# Mutating a nanobody against a MobA/MobL domain protein

The target is a MobA/MobL domain-containing protein from the Terrabacteria group, possibly a single domain of it.

Target: MALFHLSVTQTKRSAGQSAIASAAYRAGERLYSEYYGEYSDYTRKGGVICSDILLPSHAPPEYADRQTLWNAVEKAERGKNAQLAYSFDIALQNEFSLEENIALARRFLLENFVSRGMVVDFAVHQPDWEDGGIPNPHFHVLCPIRPHRAGR

Starting nanobody: EVQLVESGGGTVQPGGSLRLSCEVSGTIDIIYTMGWDRQAPGKQRELVATIILGFLTKYADSVKGRFAISRDKDKNTVYLEMNNLKPEDTAVYYCDVSQIRLDPIREERSWGQGTQVTVSS

Co-folded model of the target and the binder:
Amino acid sequence: MALFHLSVTQTKRSAGQSAIASAAYRAGERLYSEYYGEYSDYTRKGGVICSDILLPSHAPPEYADRQTLWNAVEKAERGKNAQLAYSFDIALQNEFSLEENIALARRFLLENFVSRGMVVDFAVHQPDWEDGGIPNPHFHVLCPIRPHRAGR
Amino acid sequence: EVQLVESGGGTVQPGGSLRLSCEVSGTIDIIYTMGWDRQAPGKQRELVATIILGFLTKYADSVKGRFAISRDKDKNTVYLEMNNLKPEDTAVYYCDVSQIRLDPIREERSWGQGTQVTVSS
């Protein structure tokens, strides 16, 4: 019946990928990359309902700012082969209101990611009718790799 | 590694009821879904019922209103209450878990060995 979609990928510098660009795209924002010296501007992207950064209690509070967070991640990774972030794409359900789906996403991320000390940058998307007029709400999650992979 | 142990299968007459249980143990990081698939002889495996993100429930159209999935929130145990059983519900029922593993980060799906449900007069 309904497809339960989970996709996991990595943002890798060796593939020419930018954590700032990835975060800007998912949030539908304009962010500046200090590493690349350029802006990524997705403010005209449709279908982005909301976005937020969830921080564990010990994280620097300035990481609640998306540009600050992802520039810090890119600055900490010096190598051309750096792996910068994990990306998750998780399907939500049409049976629920948009408000309910946002609460579901937030609860899931708090209970399963933030509780483990992970920093989470998420965005809830509800694309319009490009896919045959059936709503397909989902949420995207970016998590920095280095604190997790460094054995924090 | 994850271990899934199903129980509660058996033979019942049409209109009867059964309750399946699945206990999940072992290495578990972030559970994304828990639920039940089934496979009848000569047919493809199909989703029956699932709990998504800890508390959203979904059902196949063929069982909606007759089956109820639930979870013990203190354990990784999932249940399937099956009521008003029909001969077409005859199948092997598999417990199904999908999780996000964290080292390395990946999706991992696991199934149990299955429990037979037979609905016949």

The site combines target strands (L6 to Q10, Y86, F88, I90), a helical face (L104 to R116) and a loop carrying Q93, E95 and F96. Numbering is sequential along each chain and follows no antibody scheme. Each step mutates the incumbent, the best design so far. All structures and binding effects here are computed, and none has been measured.

## Step 1: L56D/K58Q/L102Y

In the binder's CDR2, L56 rests on target Q93, F96 and L104, while K58 touches F4, hydrogen-bonds to Q93 and pairs with E95. CDR3's L102 leans on target R116.

This variant is predicted to bind about as well as the start, which remains the incumbent. The pose shifts and Q58 loses the salt bridge, but D56 hydrogen-bonds to the target backbone at Q93 and N94, and Y102 at N112. Gains and losses may cancel.

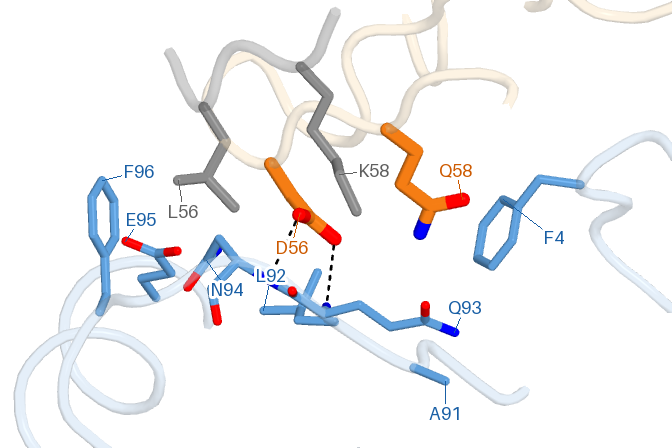
L56D and K58Q near target Q93, N94, E95 and F96, with old side chains gray, new ones orange and target residues blue. These views use one predicted model apiece and draw its polar contacts as dashes; the discussion ignores those that don't recur across predictions.

## Step 2: L53K/L56E/K58R

CDR2's L53 sits among target I90, L104, F108 and F139. L56 and K58 again start at the Q93 loop.

The predicted effect is strongly unfavorable, and the variant is dropped. R58 preserves the E95 salt bridge, but K53 retains only F108 and E56 only F96. Placing charges against hydrophobic surface is a likely cost, though no single mutation is isolated.

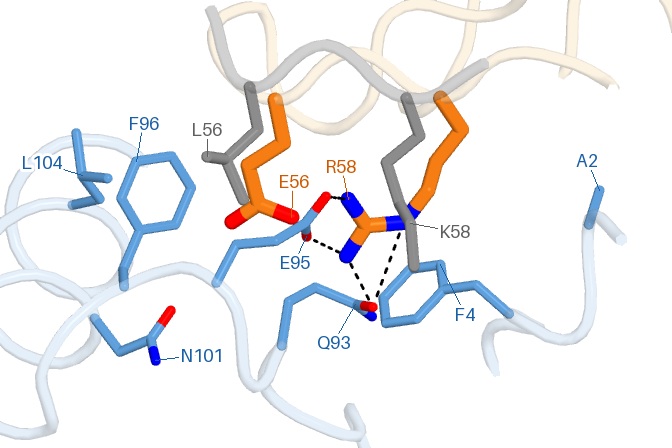
K58R and L56E beside target Q93, E95, F96 and L104.

## Step 3: F55R

CDR2's F55 lies against L104 and R107 on the target helix.

F55R is predicted to outperform the incumbent and replaces it. Arginine keeps both contacts and adds a salt bridge to target E111. That pairing apparently outweighs the nearby like charge of R107.

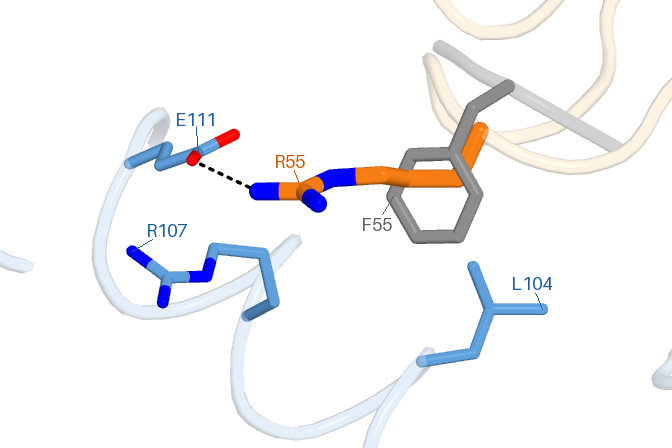
F55R with target L104, R107 and E111.

## Step 4: L53A

Binder L53 now rests on target L104 and F108.

Modelled binding is diminished, so leucine stays. Alanine touches the same residues, but a methyl group probably fills this hydrophobic space less completely.

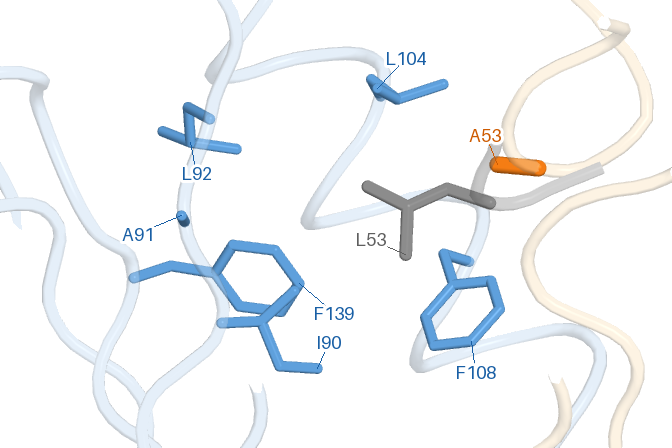
L53A among target I90, L104, F108 and F139.

## Step 5: I31L/Y32G

In CDR1, I31 only grazes target F108. Y32 contacts target F4, L6 and I90 and hydrogen-bonds to the backbone of H5.

The pair hurts predicted binding badly and is discarded. G32 keeps just a faint contact with F4, L31 remains peripheral, and the pose moves. The missing ring is the main suspect, although glycine may also loosen the loop.

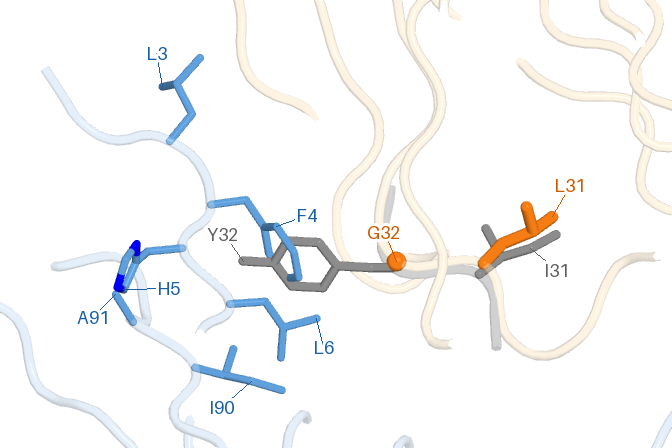
Y32G and I31L near target F4, H5, L6 and I90.

## Step 6: I31L

Binder I31, at the fringe of target F108, now changes alone.

This binder is expected to bind about as strongly as the incumbent, which stands. L31 merely brushes F108 and N112. Its neutrality points to Y32G as the source of the loss in step 5.

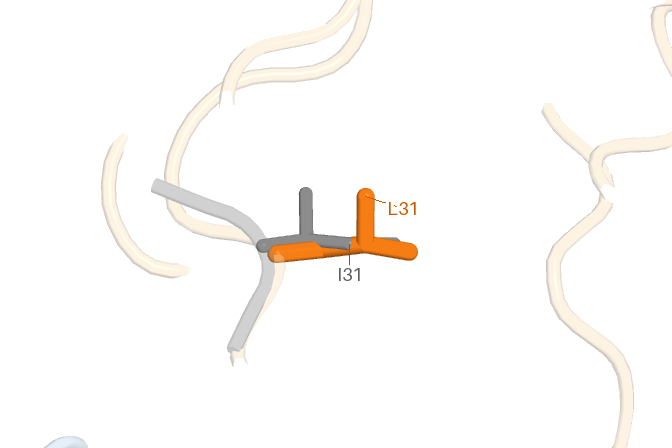
I31L, with no target residue close enough to be drawn.

## Step 7: I31L/Y32R

I31L is paired with arginine in place of Y32, the binder's contact with target F4, H5, L6 and I90.

This variant comes out weaker in the prediction and is set aside. R32 holds only F4. Since I31L alone is neutral, the likely problem is a charged group that cannot replace the packing against L6 and I90.

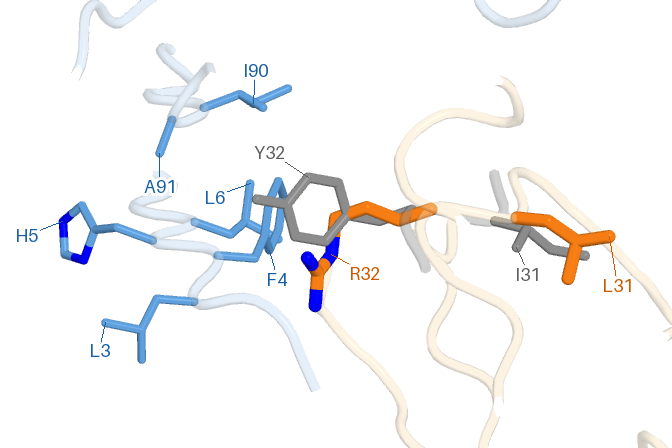
Y32R and I31L beside target F4, H5, L6 and I90.

## Step 8: I30T/I105L

CDR1's I30 touches target F108, N112 and F113, and CDR3's I105 touches Y86 and F88.

The computed effect is unfavorable, and neither mutation is kept. In a shifted pose, T30 retains its neighbors and hydrogen-bonds to R116, while L105 additionally reaches V8, T9 and Q10. These richer contacts do not explain the decline.

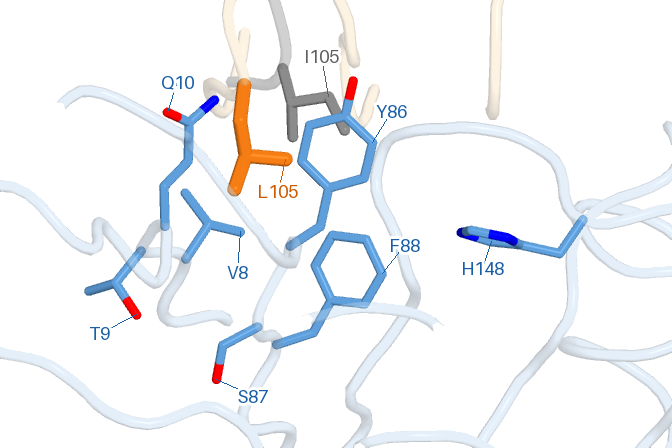
I105L with target V8, T9, Q10, Y86 and F88.

## Step 9: Y32L

Binder Y32, lying on target F4, L6 and I90 and bonded to the H5 backbone, becomes leucine.

Y32L is predicted to be on par with the incumbent, so tyrosine remains. Leucine keeps F4 and L6 without the hydrogen bond. Alongside glycine and arginine, this suggests that hydrophobic bulk against L6 matters more than the hydroxyl.

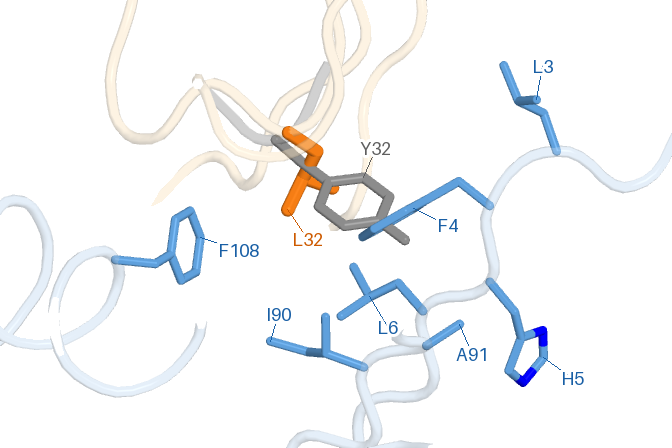
Y32L near target F4, H5, L6 and I90.

## Step 10: I100F/I105V/E107I

In CDR3, I100 contacts target L6 and F88, I105 contacts Y86 and F88, and E107 lies against L6.

Predicted binding is enhanced, and all three mutations enter the incumbent. F100 spans L6, V8, F88 and I90, V105 meets V8, T9, Q10 and Y86, and I107 puts a nonpolar group on L6. Elsewhere, binder L102 settles on Y86 and F88, and D29 forms a salt bridge with R116. Better hydrophobic coverage of the strands is a plausible reason, with credit belonging to the set.

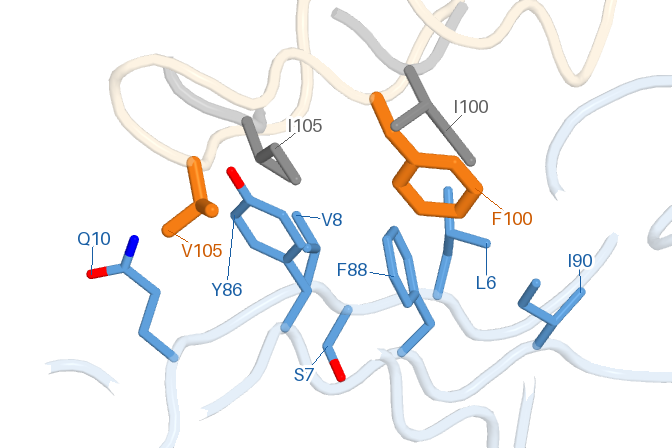
I105V and I100F against target L6, V8, Q10, Y86, F88 and I90.

## Step 11: I52M

CDR2's I52 makes only glancing contact with target F4 and Q93.

The mutation hurts modelled binding and is rejected. M52 reaches target L3 and F4, but binder F100 loses L6. Contact near the target's N-terminus may be a poor trade for that packing.

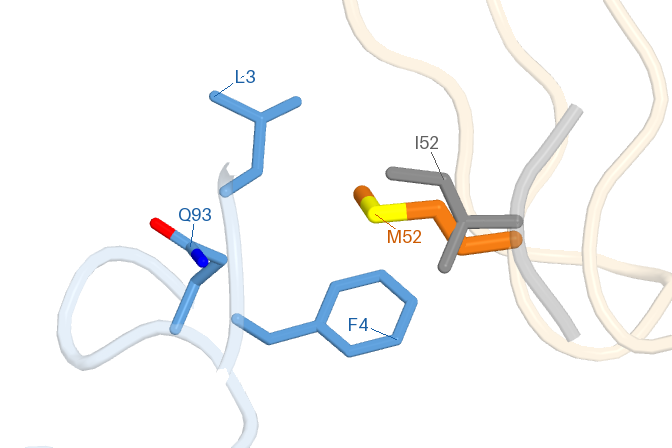
I52M near target L3, F4 and Q93.

## Step 12: T33S/L56I

CDR1's T33 has no lasting target contact, while L56 currently touches target Q93 and F96.

This binder is expected to bind more strongly and becomes the incumbent. I56 reaches L104 as well as Q93 and F96, and S33 stays off the target. Isoleucine may fit the patch better, but an indirect effect of serine cannot be excluded.

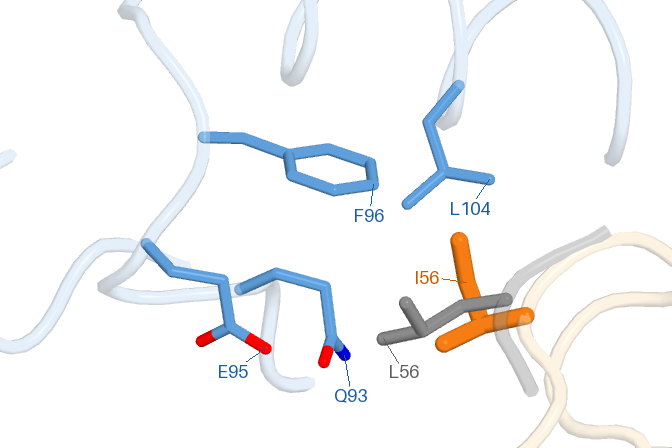
L56I with target Q93, E95, F96 and L104.

## Step 13: L102N

Binder L102 now lies against the target's aromatic Y86 and F88.

The variant is predicted to bind far worse, so leucine is retained. N102 contacts Y86 and gains a backbone hydrogen bond to it, but gives up F88. A polar amide is probably poor cover for these rings.

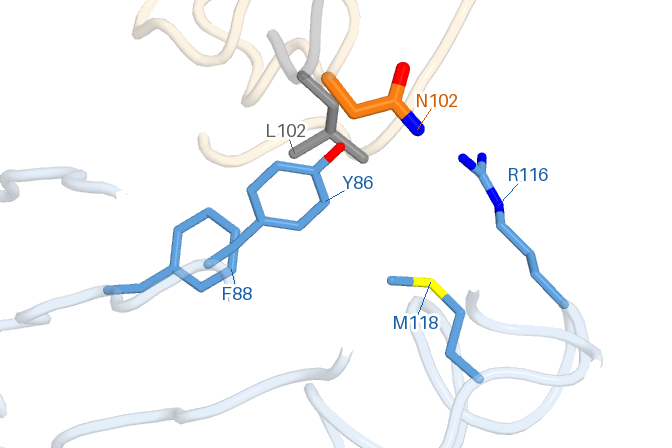
L102N near target Y86, F88, R116 and M118.

## Step 14: Y32L/V105I/R106E

Binder Y32 rests on target L6, and V105 on V8, T9, Q10 and Y86. CDR3's R106 just skims V8.

The computed effect is sharply unfavorable, and the incumbent holds. The pose shifts, I105 keeps only Y86, E106 has no stable contact, and the salt bridge from binder D29 to R116 disappears. L32 still touches L6 and adds F108. Y32L was neutral in an earlier background, so the CDR3 changes look more suspect, though neither is isolated.

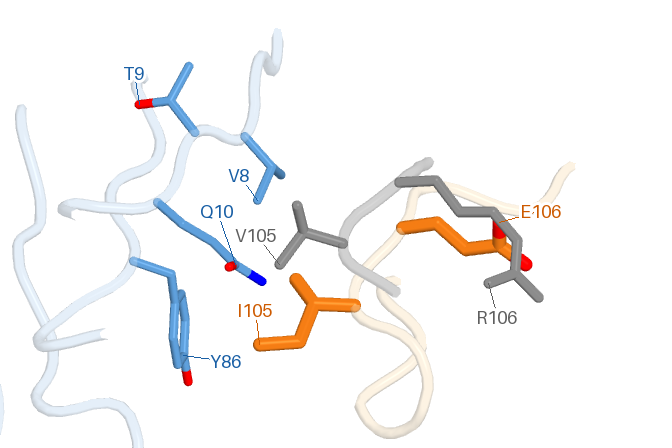
V105I and R106E beside target V8, T9, Q10 and Y86.

## Step 15: R55G

Binder R55 lies along target L104 and R107 and pairs with E111.

R55G leaves the binder far inferior in predicted binding and is not adopted. Glycine loses the salt bridge and scarcely reaches F96 and L104, while binder K58 loses its hydrogen bond to Q93. Together with step 3, this suggests that both bulk and charge help at 55.

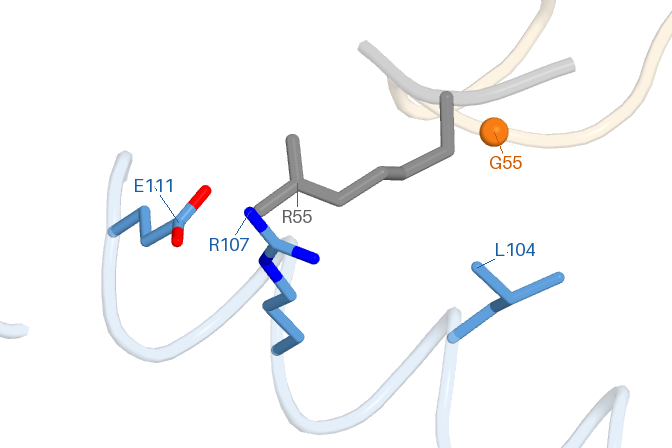
R55G with target L104, R107 and E111.

## Step 16: I56Y/R106W

Binder I56 touches target Q93, F96 and L104, and R106 sits at the margin of V8.

Modelled binding is diminished, and both mutations are dropped. Y56 keeps those contacts and adds a hydrogen bond to N101, W106 stays marginal, and binder I30 loses F88. The contacts offer no clear explanation.

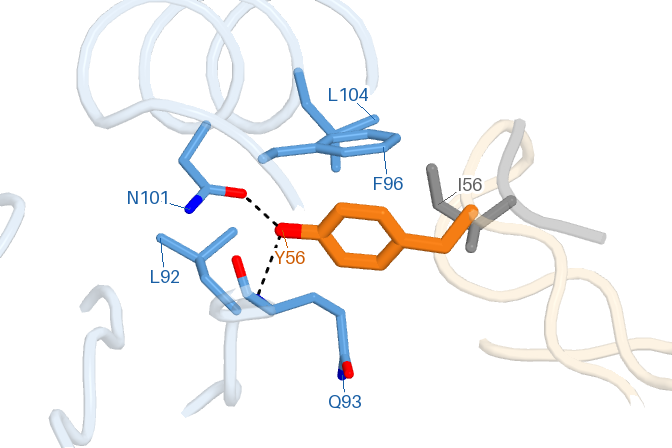
I56Y among target Q93, F96, N101 and L104.

## The resulting design

The best design is the incumbent from step 12, carrying T33S/F55R/L56I/I100F/I105V/E107I. It is predicted to bind far better than the start, with a confidently modelled interface.

Final nanobody: EVQLVESGGGTVQPGGSLRLSCEVSGTIDIIYSMGWDRQAPGKQRELVATIILGRITKYADSVKGRFAISRDKDKNTVYLEMNNLKPEDTAVYYCDVSQFRLDPVRIERSWGQGTQVTVSS

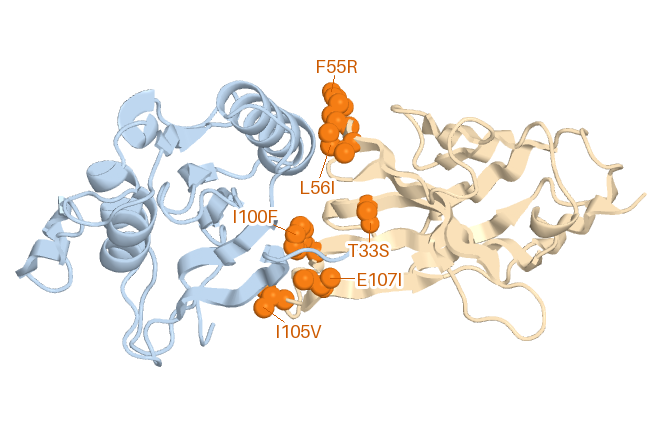
The final complex, with the target pale blue, the binder pale orange and side chains that differ from the start as orange spheres.

## What this target wants

The predictions favor broad hydrophobic coverage with salt bridges around it. In CDR3, binder F100, L102, V105 and I107 cover the target strands around L6, V8, Y86 and F88, though only L102 is tested alone. In CDR1, I30 meets target F88 and F113, and position 32 favors tyrosine or leucine against L6. In CDR2, L53 supplies nonpolar bulk against L104 and F108, and I56 covers F96 and L104.

The favored charge is arginine at binder 55, paired with target E111. Binder D29 with R116 and K58 with E95 complete the salt bridges, though their individual value is untested.

The predictions disfavor glycine at binder 32 or 55, arginine at 32, methionine at 52, alanine at 53 and asparagine at 102, as well as charging 53 and 56 together. An added hydrogen bond is no guarantee, since several variants gain one and still lose predicted binding.